# Shaping a minibinder against a DUF4864 domain-containing protein

The target is a DUF4864 domain-containing protein from Hyphomicrobiales: MWEVNMDNAASRRMFLMAAACLLATPLSAQETPDMTGAQSAIKGQLEAFLADDAKGAYAYAAPNIKRLFPTVERFMSMVEQGYQPVRRPSSYSFGQSIPMAGDTVLQEVLLVDGDGKGWKAIYRMQRQPDGTWKIAGVSLKAADLPTA

The starting design is a 76-residue minibinder: SEEEANELYLEMLMSNLFKFMRSFGKDAEQRGREAYEEYKKSKDLAALKAAITKEFKKAGKGNSPLAKFFYEQLSQ

The site has two parts. Binder helix 1 lies across target strands that carry Met100, Ile122 and the stretch from Gly137 to Lys141. Binder helix 4 meets a mostly helical patch that includes target Asn64, Ile65, Leu68, Phe69, Met78 and Tyr83.

Every structure and effect here comes from computation, not measurement. All mutations are in the binder, and each mutant is made from the running best and compared with it.

## The strand face and the helical patch

Is Leu8Arg with Pro65Lys, Leu66Gln and Lys68Ala beneficial, detrimental or neutral? Strongly detrimental, by prediction. Binder Leu66 rests against target Met78, Gln81, Gly82 and Tyr83, whereas glutamine offers only a hydrogen bond to Gln81. Binder Arg8 and Lys65 also trade packing for hydrogen bonds, and Ala68 hardly reaches target Leu68. Lost nonpolar contact is a likely cause, though no single mutation can be blamed.

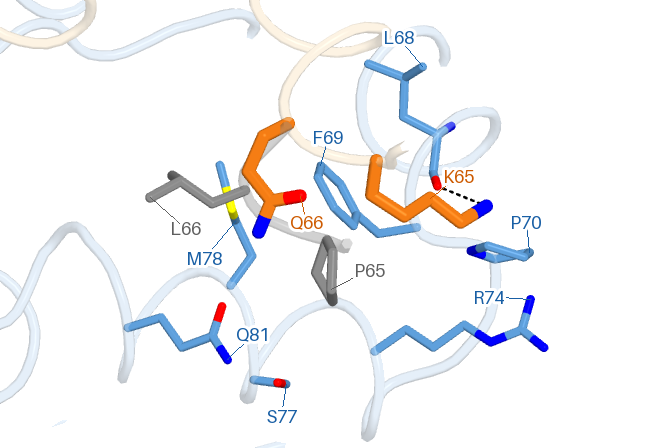
Pro65Lys and Leu66Gln near target Leu68, Met78 and Gln81, with old side chains gray, new ones orange and target residues blue. Here and below, any dashes link polar atoms that lie close in one sampled model; the text counts only contacts that most of the models share.

Would one expect Met12Leu to bind less well than the running best? Yes, much weaker binding is predicted. Leucine keeps methionine's contacts with target Lys120 and Ser139 to Lys141 but loses Ala121 and Ile122. Binder Tyr9 also loses its hold on target Gly137 and Val138. Both methionine and leucine are hydrophobic, so leucine's particular shape may be shifting the helix on the strands.

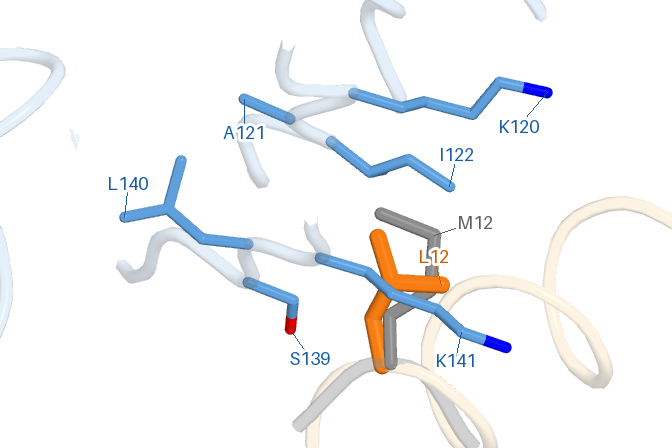
Met12Leu among target Lys120, Ile122, Ser139 and Lys141.

Do Ala5Val, Leu66Tyr and Phe69Tyr improve the fit? No, predicted binding worsens. Binder Val5 trades target Met100 for Leu106, and neither new tyrosine keeps the contact with target Tyr83. Binder Tyr69 hydrogen-bonds to the backbone of target Val138, while binder Tyr9 loses its own bond there. The new contacts appear not to repay those they displace.

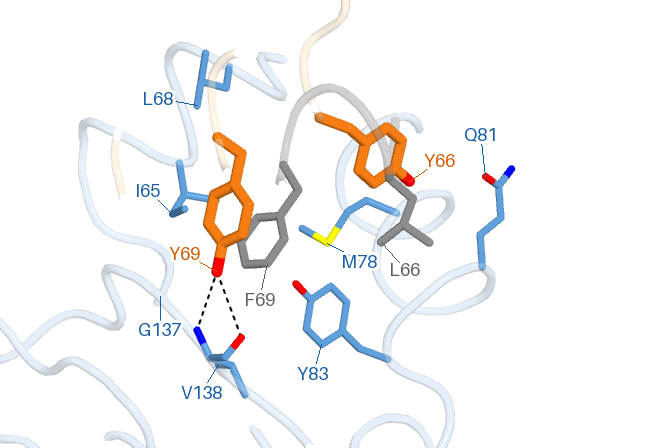
Phe69Tyr and Leu66Tyr near target Ile65, Met78, Tyr83 and Val138.

Which way does affinity move with Ala5Thr, Leu8Glu, Pro65Lys and Phe69Leu? Sharply downward, in the prediction. No reliable bound arrangement emerges, so the new contacts are unknown. Binder positions that touched target Met100, Ile122 and Met78 turn polar or charged, and the ring that lay against target Ile65 and Tyr83 is gone. Both helices plausibly lose grip.

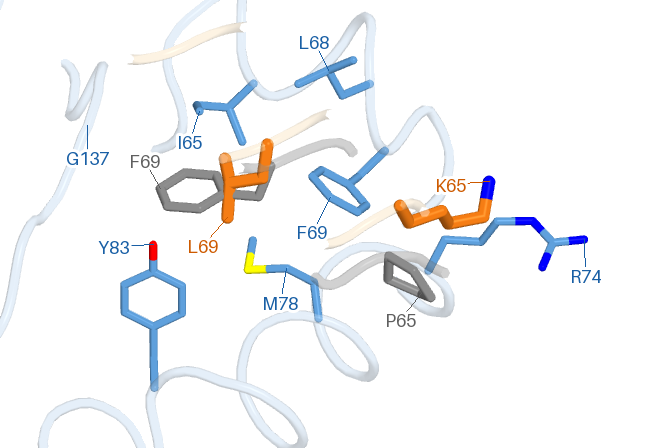
Phe69Leu and Pro65Lys with target Ile65, Phe69, Met78 and Tyr83.

## Polar side chains and their neighbors

What does Glu72Asn do to binding? Nothing notable; predicted binding holds steady. Like glutamate, asparagine hydrogen-bonds to target Asn64 and touches Leu68, which suggests that the negative charge is dispensable. The mutation is not carried forward.

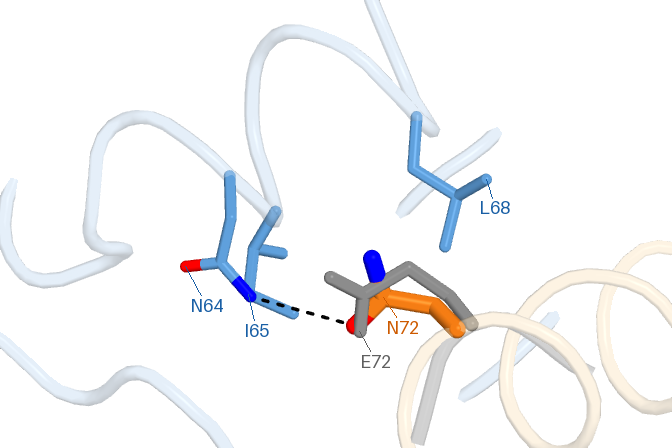
Glu72Asn beside target Asn64, Ile65 and Leu68.

Is Asn6Phe an upgrade over the running best? No, it is a large predicted downgrade. Binder Asn6 only grazes target Met100, Leu106 and Arg124, and the ring finds no firmer seat. Meanwhile, binder Tyr9 loses contact with target Gly137 and Val138. The extra bulk may disturb the helix without adding useful packing.

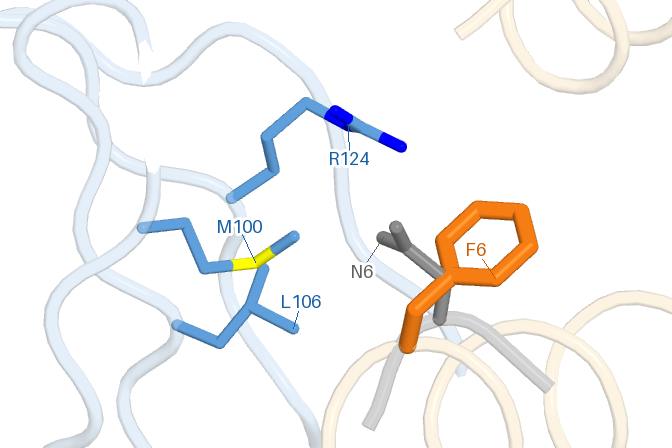
Asn6Phe near target Met100, Leu106 and Arg124.

Do Tyr9Gly, Asn16Ser, Phe20Leu and Phe70Val together help, harm or make no difference? They greatly harm predicted binding, and the binder's placement becomes uncertain. Glycine removes a ring that spanned target Ile122, Arg124 and Gly137 to Ser139, and it tends to destabilize helices. That makes it a natural suspect, although the other mutations, at positions with lighter contact, may contribute.

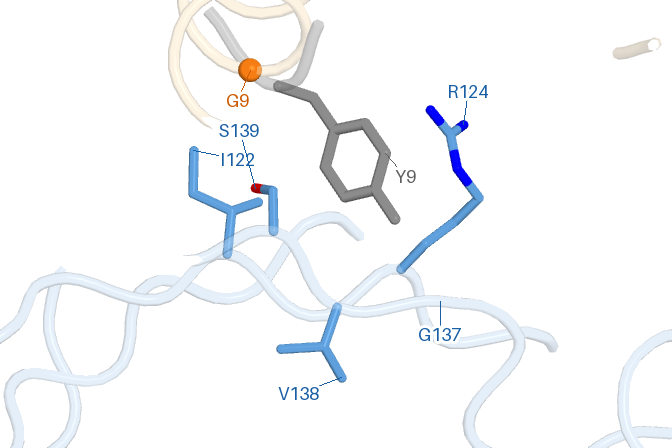
Tyr9Gly, laid onto the earlier design's pose, with target Ile122, Arg124 and Val138.

Should Glu72Lys be expected to bind less well? Yes, far weaker binding is anticipated. Glutamate hydrogen-bonds to target Asn64, while the lysine mutant cannot be placed with confidence. Since uncharged asparagine is tolerated, the trouble probably lies in adding a positive charge, perhaps because target Arg67 is nearby.

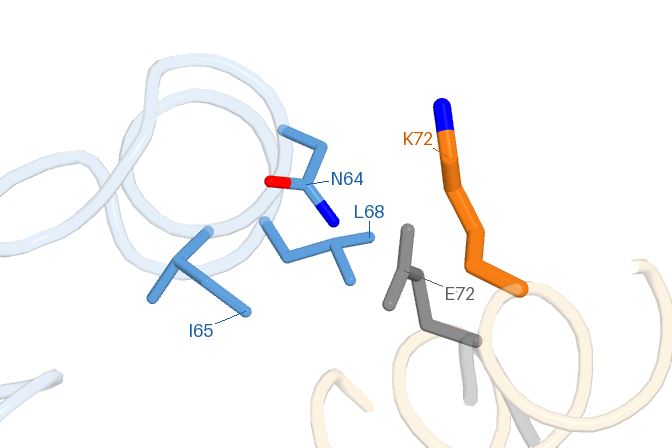
Glu72Lys with target Asn64, Ile65 and Leu68.

## Helix 4 and its partners on helix 1

Do Lys19Arg, Leu66Trp and Gln73Met improve complementarity? No, modelled binding worsens greatly. Tryptophan keeps most of leucine's neighbors but loses target Tyr83. Methionine cannot reproduce glutamine's hydrogen bond to the backbone of target Ala136, and binder Arg19 finds no lasting partner. Binder Tyr9 again parts from target Gly137 and Val138, so the disturbance seems to span both helices.

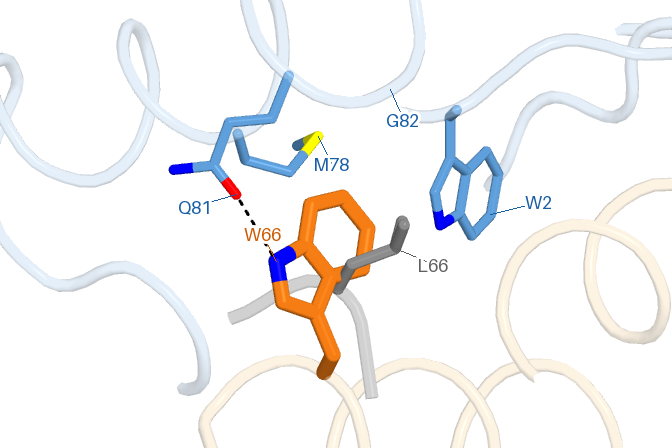
Leu66Trp, with the old binder laid onto the new pose, near target Met78, Gln81 and Gly82.

In which direction does affinity move with Lys68Tyr? Upward, by prediction. Lysine touches only target Leu68, whereas tyrosine reaches target Phe69 as well. An aromatic ring probably covers this hydrophobic pair better than a flexible, charged chain does. This mutant replaces the starting design as the running best.

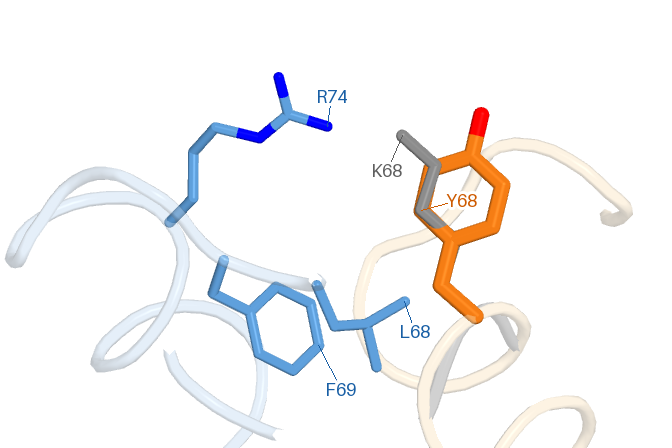
Lys68Tyr beside target Leu68, Phe69 and Arg74.

What do Glu2Asp, Asn16Gln, Phe69Met and Glu72Tyr do to binding? They are predicted to strengthen it. The longer binder Gln16 moves its hydrogen bond from the backbone of target Gly82 to that of Leu140, and lies against Tyr83 and Leu140. Binder Tyr72 gives up a hydrogen bond to target Asn64 but adds packing with Ile65.

Binder Met69 keeps target Ile65, Phe69 and Met78 while releasing Tyr83 and Gly137. Binder Asp2 bonds to the backbone of target Ala101, and binder Asn6 gains a bond to target Arg124. The gain may come from several of these changes, and all four mutations join the running best.

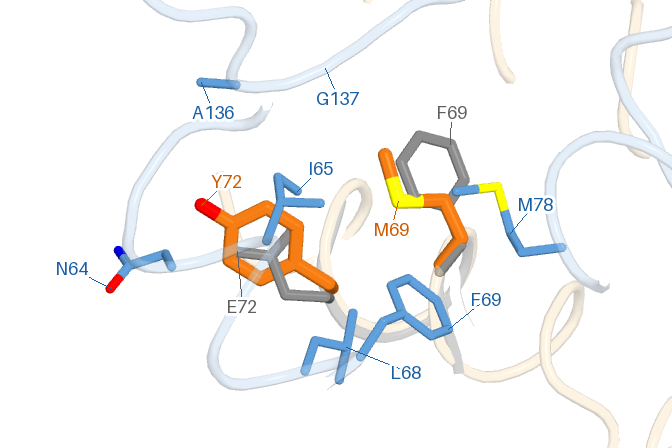
Phe69Met and Glu72Tyr among target Asn64, Ile65, Leu68, Phe69 and Met78.

Is Gln73Ile an upgrade? No, it is a steep computed downgrade, with no dependable docked structure. In the running best, binder Gln73 hydrogen-bonds to target Tyr83 and the backbone of Val138, bridging the two parts of the site. Isoleucine's side chain can make neither bond, which probably explains the loss.

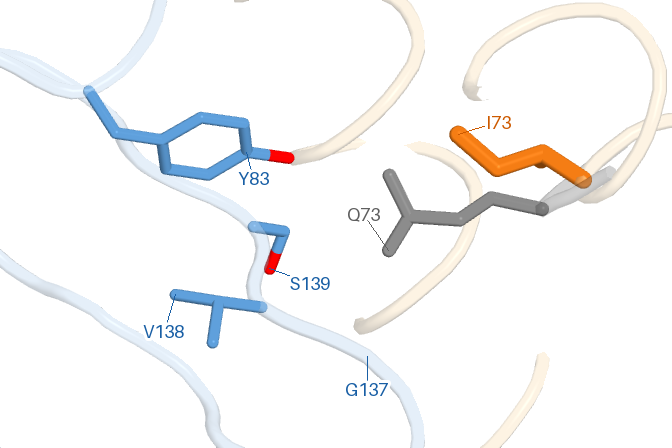
Gln73Ile with target Tyr83, Gly137, Val138 and Ser139.

## Helix 1 along the strands

Is Asp2Tyr with Tyr9Glu, Met12Glu and Tyr68Asp beneficial, detrimental or neutral? Highly detrimental to predicted binding, and the mutant's contacts cannot be trusted. Binder Tyr9 and Met12 had covered target Ile122 and the adjoining strand, while binder Tyr68 covered target Leu68 and Phe69. Carboxylates are costly to bury against such surfaces, a likely reason for the drop. The part played by Asp2Tyr cannot be separated out.

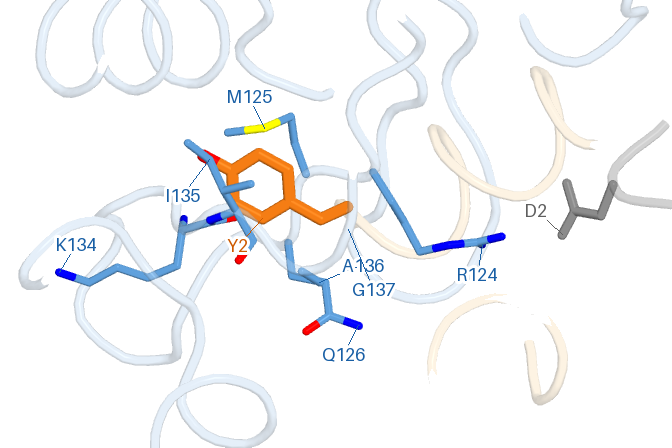
Asp2Tyr, laid onto the earlier design's pose, with target Arg124, Gln126 and Ala136.

Would one anticipate weaker binding from Tyr9Phe, Gln16Asn, Met69Phe and Tyr72Glu? Yes, it is predicted to be weaker. Binder Phe9 retains the ring's packing but lacks tyrosine's hydrogen bond to target Val138. The other mutations restore starting residues: binder Asn16 loses the bond to target Leu140, and Glu72 loses contact with target Ile65. Target Tyr83 regains binder Phe69 but loses its bond to binder Gln73. Any of these losses could contribute.

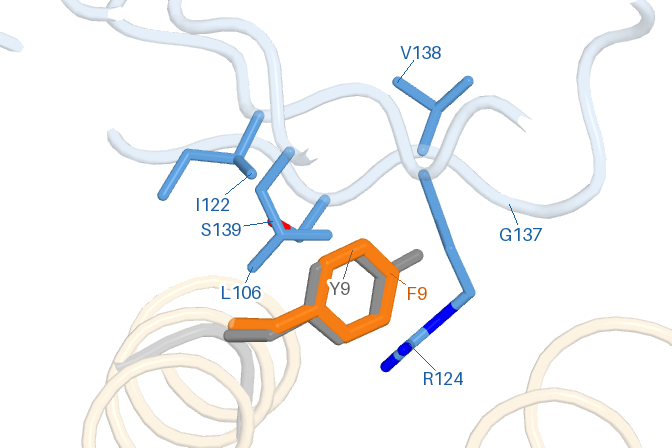
Tyr9Phe among target Leu106, Ile122, Arg124 and Val138.

Does Tyr9Phe improve the fit when combined with Lys19Arg and Asn63Gly? No, computed binding is about unchanged, and the running best stays. Binder Phe9 again packs without the bond to target Val138. Binder Arg19 gains target Trp119 but remains near the like-charged target Lys117, and Gly63, in a binder loop, makes no regular contact. Unless the effects cancel, the hydroxyl at position 9 is dispensable, which points to the reversions as the previous mutant's problem.

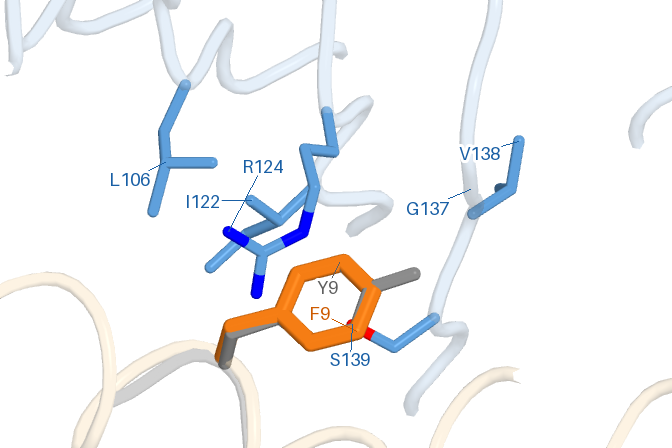
Tyr9Phe with target Leu106, Ile122 and Gly137 to Ser139.

Where does affinity go with Tyr9Phe, Met12Val and Ser64Thr? Upward, as modelled. Binder Phe9 loses the bond to target Val138 but forms a backbone hydrogen bond with Ser139. The compact binder Val12 releases target Lys120 and Ala121 and gains Ser139; unlike leucine earlier, it keeps Ile122. Binder Thr64, like serine, merely brushes target Gln81.

Elsewhere, binder Ala5 reaches target Leu106 and binder Leu13 reaches target Ser139, although binder Leu8 and Tyr68 lose target Ile122 and Leu68, respectively. Helix 1 may be settling more snugly, but the credit belongs to the set. All three mutations enter the running best.

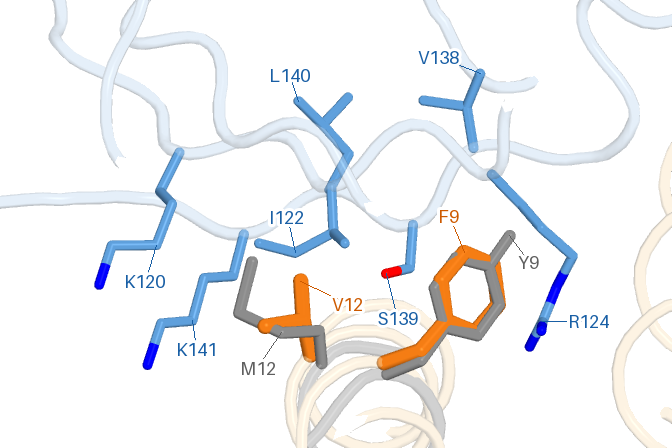
Tyr9Phe and Met12Val against target Ile122 and Val138 to Lys141.

What do Ala5Arg, Phe20Tyr and Pro65His do to binding? They weaken it severely in the prediction, leaving the binding mode unresolved. Binder Ala5 sits against target Met100 and Leu106, and binder Pro65 against target Ser77, Met78 and Gln81. Larger, more polar side chains may not fit either spot. Binder Phe20 only skims the target, though its mutation cannot be cleared.

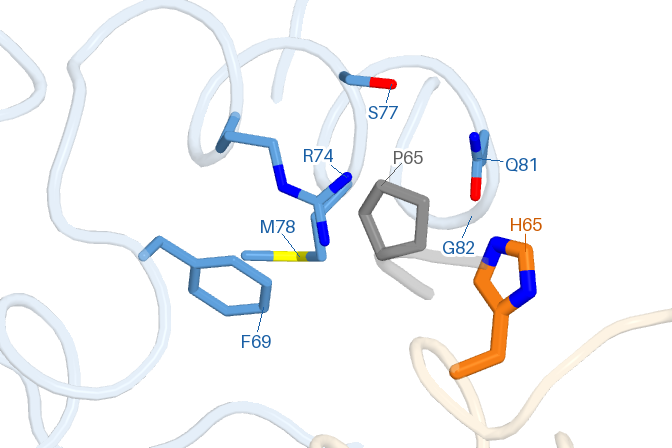
Pro65His, laid onto the earlier design's pose, near target Ser77, Met78 and Gln81.

Is Val12Thr an upgrade over the running best? No, it is predicted to be a sideways move and is not kept. Threonine has nearly valine's shape and touches the same target residues, Ile122 and Ser139 to Lys141. Shape therefore seems to matter more here than strict hydrophobicity.

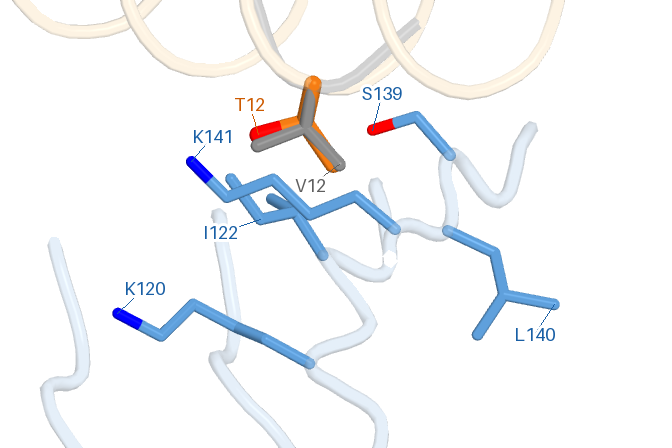
Val12Thr beside target Ile122, Ser139, Leu140 and Lys141.

## The whole interface

The overall best design carries Glu2Asp, Tyr9Phe, Met12Val, Asn16Gln, Ser64Thr, Lys68Tyr, Phe69Met and Glu72Tyr. It is predicted to bind far better than the start, and its interface is modelled with confidence.

Its sequence is: SDEEANELFLEVLMSQLFKFMRSFGKDAEQRGREAYEEYKKSKDLAALKAAITKEFKKAGKGNTPLAYMFYYQLSQ

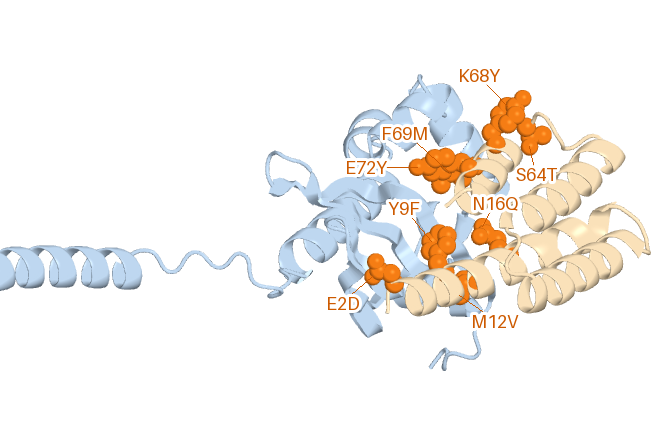
The final complex, with the target pale blue, the binder pale orange and side chains that differ from the start as orange spheres.

On binder helix 1, the predictions favor an aromatic ring at position 9 and a compact, beta-branched valine or threonine at 12, both against target Ile122 and Ser139. Around them, the best design has a small Ala5 and hydrogen bonds from Asp2, Asn6 and Gln16.

On binder helix 4, they favor tyrosine at 68 beside target Phe69, and a hydrogen-bonding glutamine at 73. Binder Pro65, Leu66, Met69 and Tyr72 cover the helical patch with largely nonpolar surface, though support for these choices comes from combined mutations.

The clearest things to avoid in the binder, by prediction, are phenylalanine at 6, leucine at 12, lysine at 72 and isoleucine at 73. Combinations that strip the ring from position 9, or put charges where nonpolar side chains meet the target, also fare poorly.